Designing a minibinder against a Stomatobaculum glutaredoxin domain

The surface this binder covers is built mostly from loops, with helices and a little strand at its edges. It offers tyrosine rings, aliphatic side chains, charged groups and exposed backbone, and it belongs to a glutaredoxin domain-containing protein from Stomatobaculum. The binder is a helical miniprotein of 66 residues.

Target sequence: MAKEILLFTRDDCGYCAKAHKGIRELMEENPVYKTLHIREVEETREPEFIEKFDYYAVPTLYLGGVKKFEAHIGMGYDEIKTAVKRVFDEALD

Starting binder sequence: QQQQDDEAFVEAIAKRIVAKQKKKIKEQGAAGIAALYRFLRERFGEKMSAEIFARLKEIIERLLQD

Computed backbone of the complex, before any changes:
Amino acid sequence: MAKEILLFTRDDCGYCAKAHKGIRELMEENPVYKTLHIREVEETREPEFIEKFDYYAVPTLYLGGVKKFEAHIGMGYDEIKTAVKRVFDEALD
Amino acid sequence: QQQQDDEAFVEAIAKRIVAKQKKKIKEQGAAGIAALYRFLRERFGEKMSAEIFARLKEIIERLLQD
């Protein structure tokens, strides 16, 4: 089965807004990223995921059930977009 | 805007920690608090300034009272 990217977010999260913008730009810059299977989990609407996964910060990215990125304090847009791109590139290979 | 995002980020982390660990921490008393702070330093210590880390602990302590 193709590996799935899980993206954990929260609607009121400024870091998550940076991730959403970064994803949009990445897909515009390189259309191959549009082939990725990305499931976004907004934790206030799907709170059962908070207990099931080992994350404390959002945005957080899992690839194939393995956590690949979890945001840390102080990350700006460029850092978040770069981290997302790294996960996207791994998912393609 | 970055400062506002950072403040909300820390508060949300504190809430998730309490949601996941409150029962365990309360059952273990002072030892539970000590273990929590070791976890926080291990998980977040290199990514937070001392001031922000102290803020995280303050929020967690407040949430644990209730």

All structures and binding effects described here come from computation, not from measurement. Each candidate makes one substitution in the baseline, meaning the best design so far, and is compared with it. A substitution is carried forward only when it improves the prediction.

What is the likely effect of R55F? Likely no real change in binding. Binder position 55 lies in helix 3, and neither the arginine nor the phenylalanine makes lasting contact with the target. Trading a charge for an aromatic ring presumably matters little away from the interface, and the starting design remains the baseline.

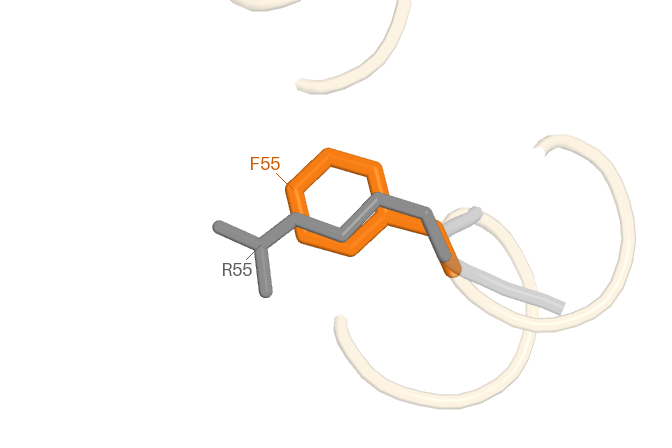
R55F, with the old side chain in gray and the new one in orange; target residues, blue in close-ups, are too distant to be drawn here. These views use one predicted model apiece and draw its polar contacts as dashes; a bond that most other predictions lack is treated as absent in the text.

Does D5W make a stronger binder, a weaker binder, or no difference? No difference is predicted. In helix 1, binder D5 rests against target Y15 and forms a salt bridge with target K18. Tryptophan keeps neither contact, and binder Q2 also loses its hydrogen bond to the backbone of target M75. These interactions appear dispensable, but the large ring finds no partner of its own, and D5 stays.

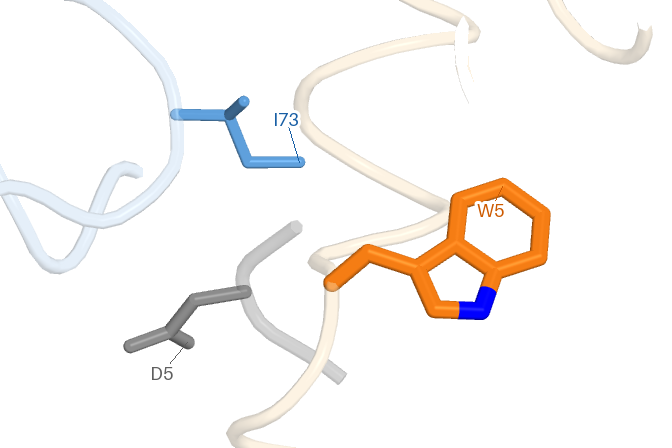
D5W near target I73, with the old binder laid onto the new pose.

Does I17W raise, lower or preserve binding to the target? It lowers predicted binding. Binder I17, in helix 1, lies against the ring of target Y56. With tryptophan there, the model gives no reliable placement, so the new contacts cannot be described. A plausible reading is that the space beside this tyrosine is too tight for a double ring.

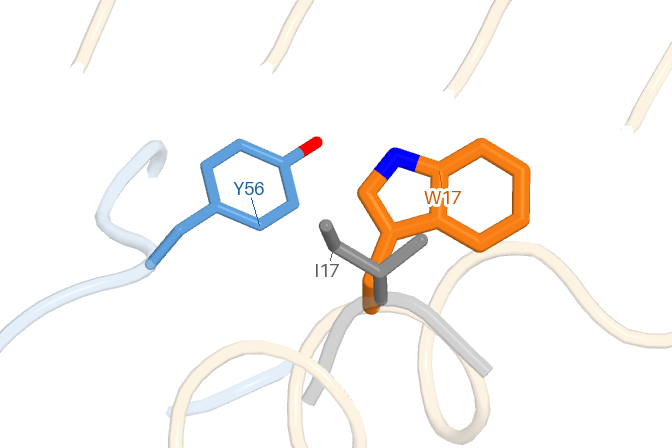
I17W beside target Y56.

Does the F39Y variant gain or lose affinity? Neither; its computed affinity is about the same. Binder F39 reaches from helix 2 to target Y56. Tyrosine only grazes target D54 and Y56, and binder F44 loses its own contact with that ring. The added hydroxyl forms no hydrogen bond with the target, which may be why it brings no benefit. F39 is retained.

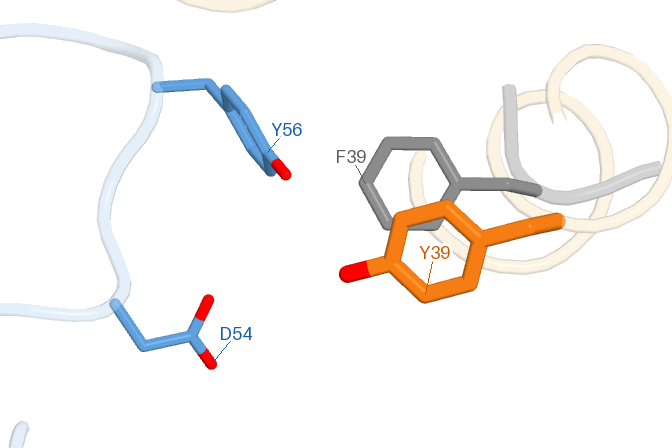
F39Y with target D54 and Y56.

How should I13P rank against the baseline? Far below it in predicted binding. Binder I13 sits in the middle of helix 1, nestled against target Y56 and A57, whereas the proline variant cannot be placed with confidence. Proline lacks the backbone NH that a helix uses for hydrogen bonding, so it probably distorts the helix as well as removing a hydrophobic contact.

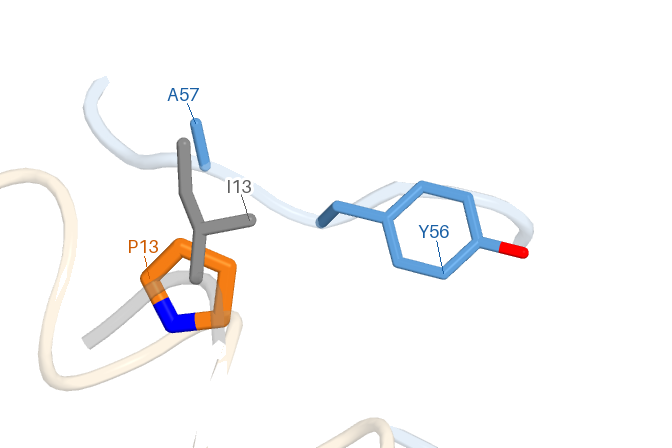
I13P with target Y56 and A57.

What is D6M likely to do? It likely weakens binding. Binder D6, in helix 1, hydrogen bonds to target Y15 and leans on target I73. Methionine keeps only the I73 contact. Nearby, binder Q2 loses its hydrogen bonds to target K18 and M75, and binder D5 leaves target Y15. The aspartate's hydrogen bond may help hold this end of the helix in place.

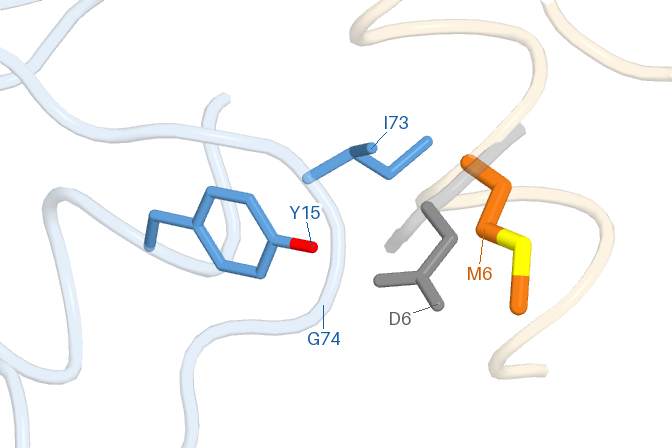
D6M with target Y15, I73 and G74.

Is F9V a stronger binder, a weaker binder, or unchanged? A weaker binder, by prediction. The ring of binder F9 projects from helix 1 into a patch formed by target Y15, A57, A71, H72 and I73. Valine reaches only Y15 and I73, and a new hydrogen bond from binder D6 to the backbone of target G74 does not make up the difference. The shorter side chain seems to leave the patch underfilled.

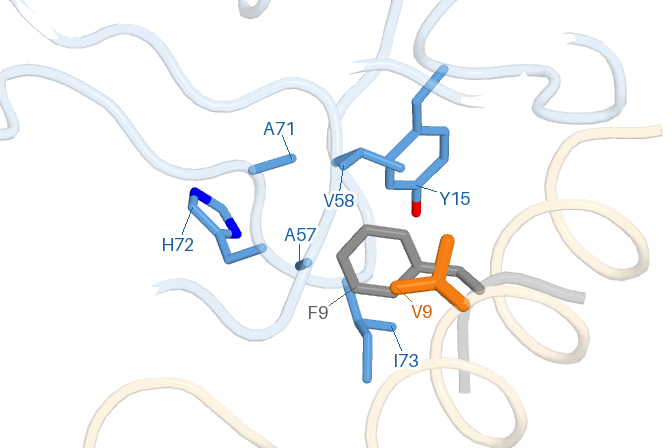
F9V among target Y15, A57, V58, A71, H72 and I73.

Is binding raised, lowered or preserved by R43M? It is predicted to be lowered. Binder R43, in helix 2, forms salt bridges with target D54 and E70, hydrogen bonds to the D54 backbone and lies against target Y56. Methionine holds on to none of these. It does remove a positive charge from beside target K67, but the lost attractions apparently outweigh that relief.

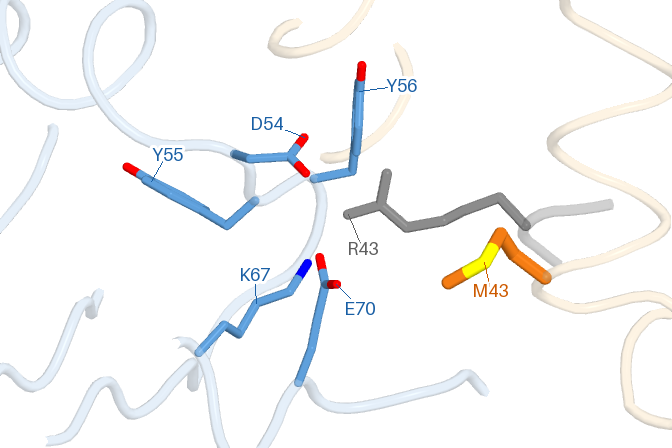
R43M with target D54, Y55, Y56, K67 and E70.

Does R16P gain or lose affinity for the target? It loses affinity in the model. From helix 1, binder R16 forms a salt bridge with target E43, hydrogen bonds to the backbone of target Y56 and presses against target E43, Y56 and V58, despite the like charge of target R10 nearby. Proline merely brushes target I50 and Y56. Lost contacts and a strained helix could both contribute, and this candidate cannot separate them.

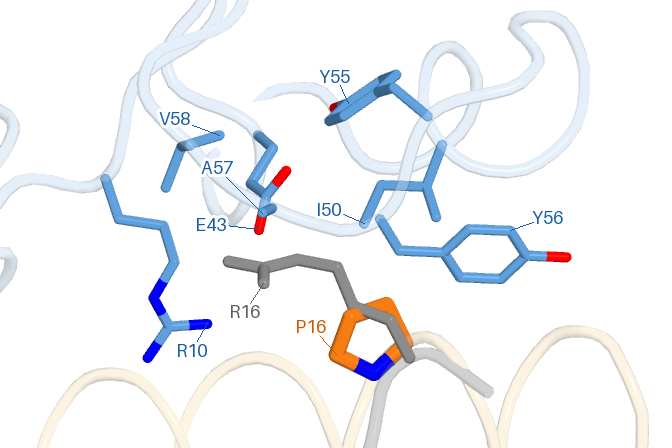
R16P with target R10, E43, I50, Y55, Y56, A57 and V58.

Where does R43I rank against the baseline? Below it in computed binding. Isoleucine keeps the binder's contact with target Y56 at this position, but it cannot reproduce the arginine's salt bridges to target D54 and E70 or its backbone hydrogen bond. Together with R43M, this suggests that hydrophobic contact alone is not enough beside these acidic residues.

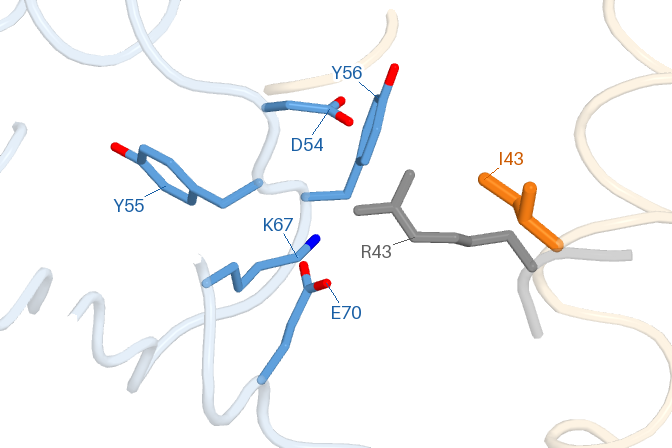
R43I with target D54, Y55, Y56, K67 and E70.

What effect should we expect from Q2A? Likely no real change in binding. At the start of helix 1, binder Q2 hydrogen bonds to target K18 and the backbone of target M75. Alanine gives these up, and binder D5 slips off target Y15. The same contacts vanish with D6M, so the penalty there more probably arises at position 6 itself. The baseline keeps Q2.

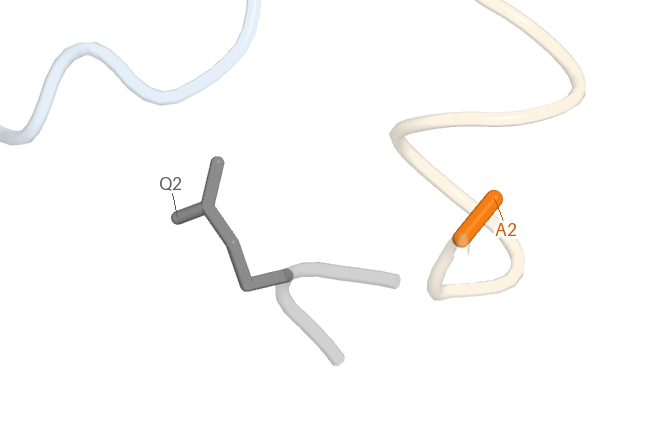
Q2A, with the old binder laid onto the new pose and no target residue near enough to draw.

Should D6F be classed as stronger, weaker or unchanged? Weaker, in predicted binding. Like methionine, phenylalanine still touches target I73 but loses the hydrogen bond to target Y15, and the same contacts of binder Q2 and D5 disappear. Binder R16 gains a contact with target I50, without rescuing the design. Two different hydrophobic replacements now point to the value of the aspartate's polar group.

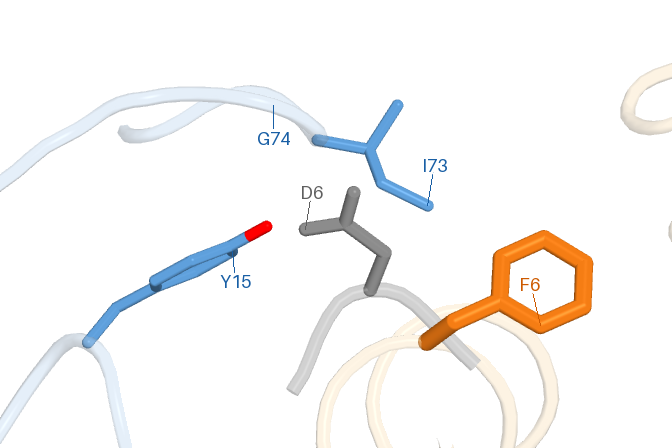
D6F with target Y15, I73 and G74.

Does A19I raise, lower or preserve binding? It raises predicted binding. Binder A19, in helix 1, only just reaches target E51. Isoleucine settles against both target I50 and E51, and binder R16 also comes into contact with I50. The larger hydrophobic side chain appears to cover surface that alanine leaves unused. A19I is carried forward into the baseline.

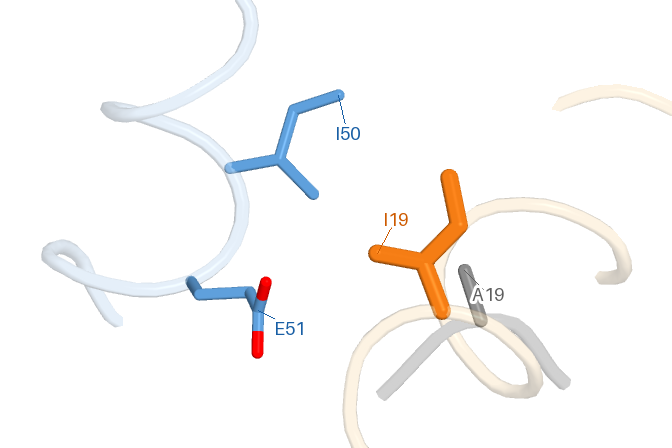
A19I with target I50 and E51.

Does the K20G variant gain or lose affinity? Neither, as modelled against the new baseline. Binder K20, in helix 1, hydrogen bonds to the backbone of target I50, F53 and Y55 and lies along target I50 and Y56. Glycine only skims target E51. Binder R16 also loses its salt bridge to target E43, its hydrogen bond to target Y56 and its contact with target V58.

In exchange, binder D5 regains a salt bridge with target K18, and binder K15 meets target R10, although their charges are alike. The contacts do not explain why so much can be lost at so little cost. K20 stays.

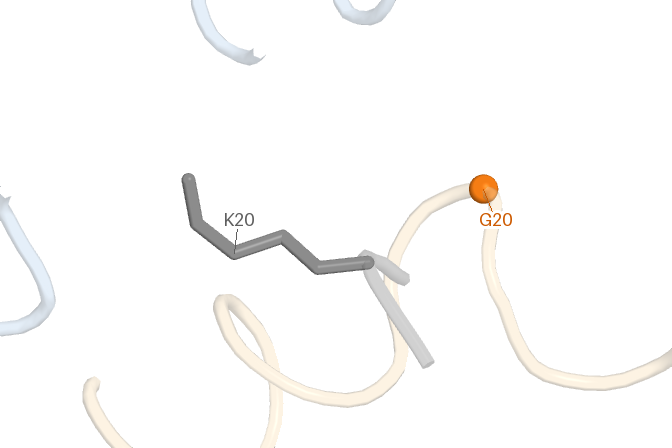
K20G, with the old binder laid onto the new pose and no target residue near enough to draw.

How should I17V be ranked against the baseline? Above it in predicted binding. Valine at binder position 17 touches target Y56 just as isoleucine does, so the contacts alone do not account for the gain. Since tryptophan does worse here and a side chain one carbon smaller than isoleucine does better, limited room beside the ring is a reasonable inference. The baseline becomes I17V+A19I.

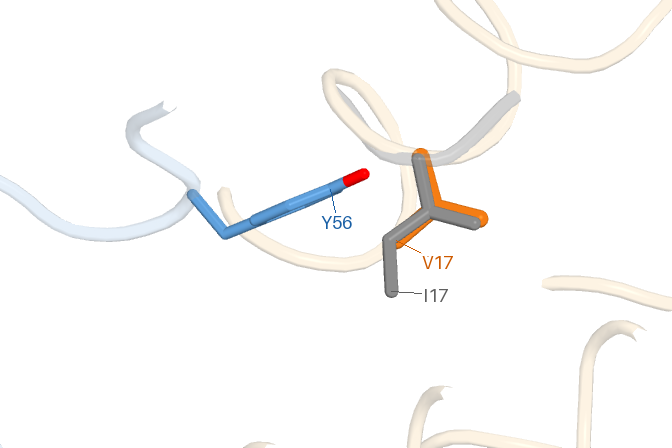
I17V beside target Y56.

What is the likely effect of Q21H? Likely a gain in binding. Binder Q21, in helix 1, hydrogen bonds to target Y56, and histidine does the same. Its more rigid ring may present the bonding group more favorably, though the unchanged contacts cannot confirm this. The substitution is kept, making the baseline I17V+A19I+Q21H.

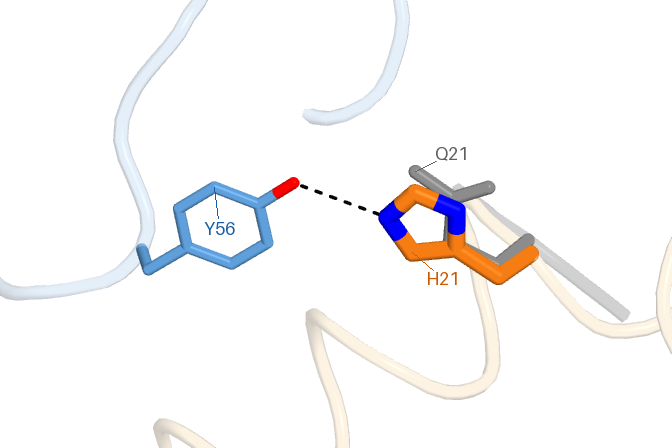
Q21H beside target Y56.

Does F9M give a stronger binder, a weaker one, or no change? A weaker one is predicted. Methionine preserves the contacts of binder F9 with target Y15, A57, H72 and I73 but misses target A71, while binder Q2 gains a hydrogen bond to target Y15. With valine also falling short, the patch seems to prefer a broad, rigid ring to either a short or a flexible hydrophobic side chain.

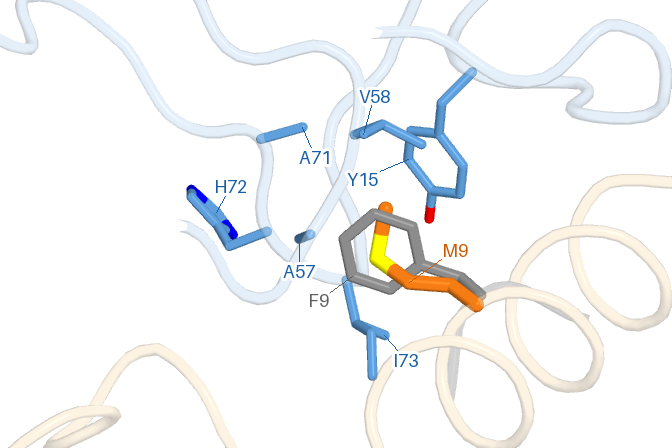
F9M among target Y15, A57, V58, A71, H72 and I73.

Will V10A raise, lower or preserve binding? It is computed to lower it sharply. Binder V10, in helix 1, rests on target I73 in the starting design but only grazes it in this baseline, and alanine loses even that. So small a contact change does not explain so large a drop. Valine may support the binder's own fold or position its neighbors.

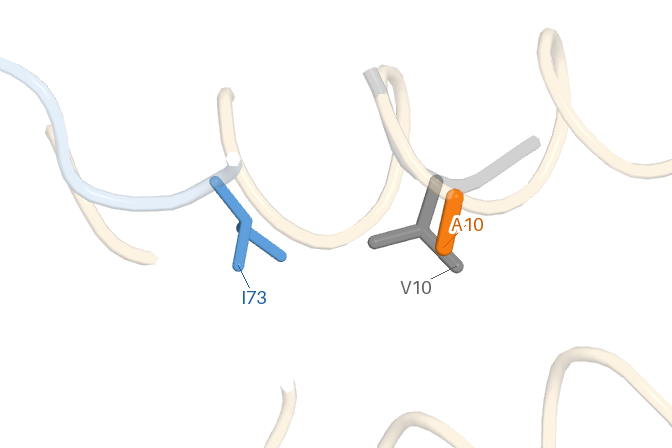
V10A near target I73.

Is affinity gained or lost with R43S? It is predicted to be lost. Serine makes no lasting contact with the target, whereas binder R43 engages target D54, Y56 and E70. A small polar residue thus fares worse than arginine, as methionine and isoleucine do. What all three lack, and what this site probably needs, is a positive charge at the end of a long side chain.

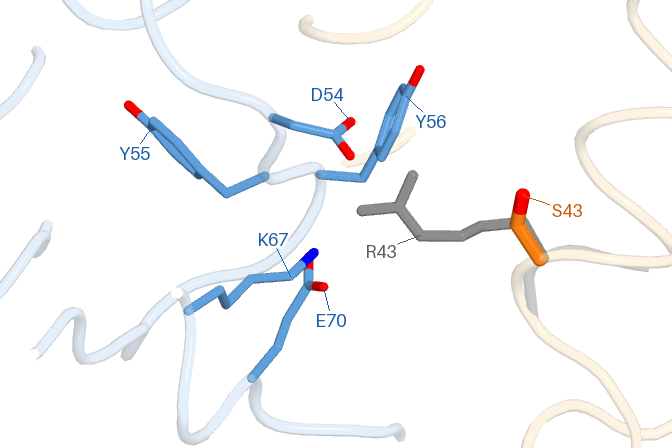
R43S with target D54, Y55, Y56, K67 and E70.

The best design overall is I17V+A19I+Q21H. Its predicted binding is far better than that of the starting design, and its interface is modelled with confidence.

Final binder sequence: QQQQDDEAFVEAIAKRVVIKHKKKIKEQGAAGIAALYRFLRERFGEKMSAEIFARLKEIIERLLQD

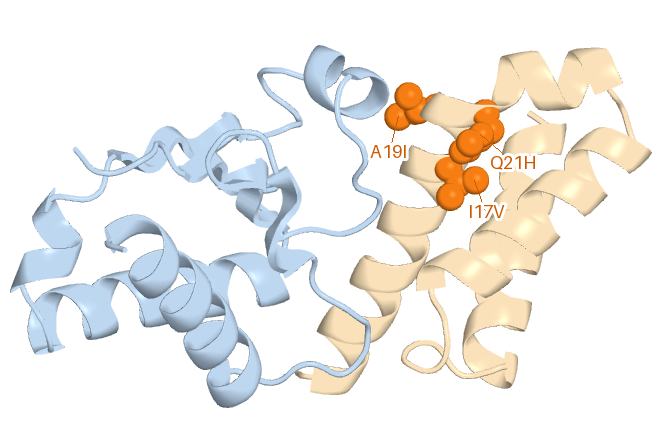
The final complex, with the target in pale blue, the binder in pale orange and the side chains of I17V+A19I+Q21H as orange spheres.

For this target, the predictions favor an unbroken helix 1 running from target Y15 and I73 across to target I50 and E51, with helix 2 helping to surround target Y56. In the final model, binder I13, R16, V17, K20, H21, F39, L40, R43 and F44 all meet that tyrosine. The gains come from modest adjustments on or near it: a compact valine at binder position 17, a hydrogen-bonding histidine at 21, and an isoleucine at 19 that reaches target I50 and E51.

The predictions also favor keeping an aromatic ring at binder position 9, an aspartate at 6 to bond with target Y15, and an arginine at 43 to pair with target D54 and E70. Binder V10 is worth keeping despite its slight contact. Binder I13 and R16 look important too, although only proline is tried at either, so their side chains' share is uncertain. Binder positions 2, 5, 20, 39 and 55 each tolerate the one substitution tried. The things to avoid are proline within helix 1, bulk at 17, hydrophobic replacements at 6, smaller side chains at 9 or 10, and loss of the long, charged side chain at 43.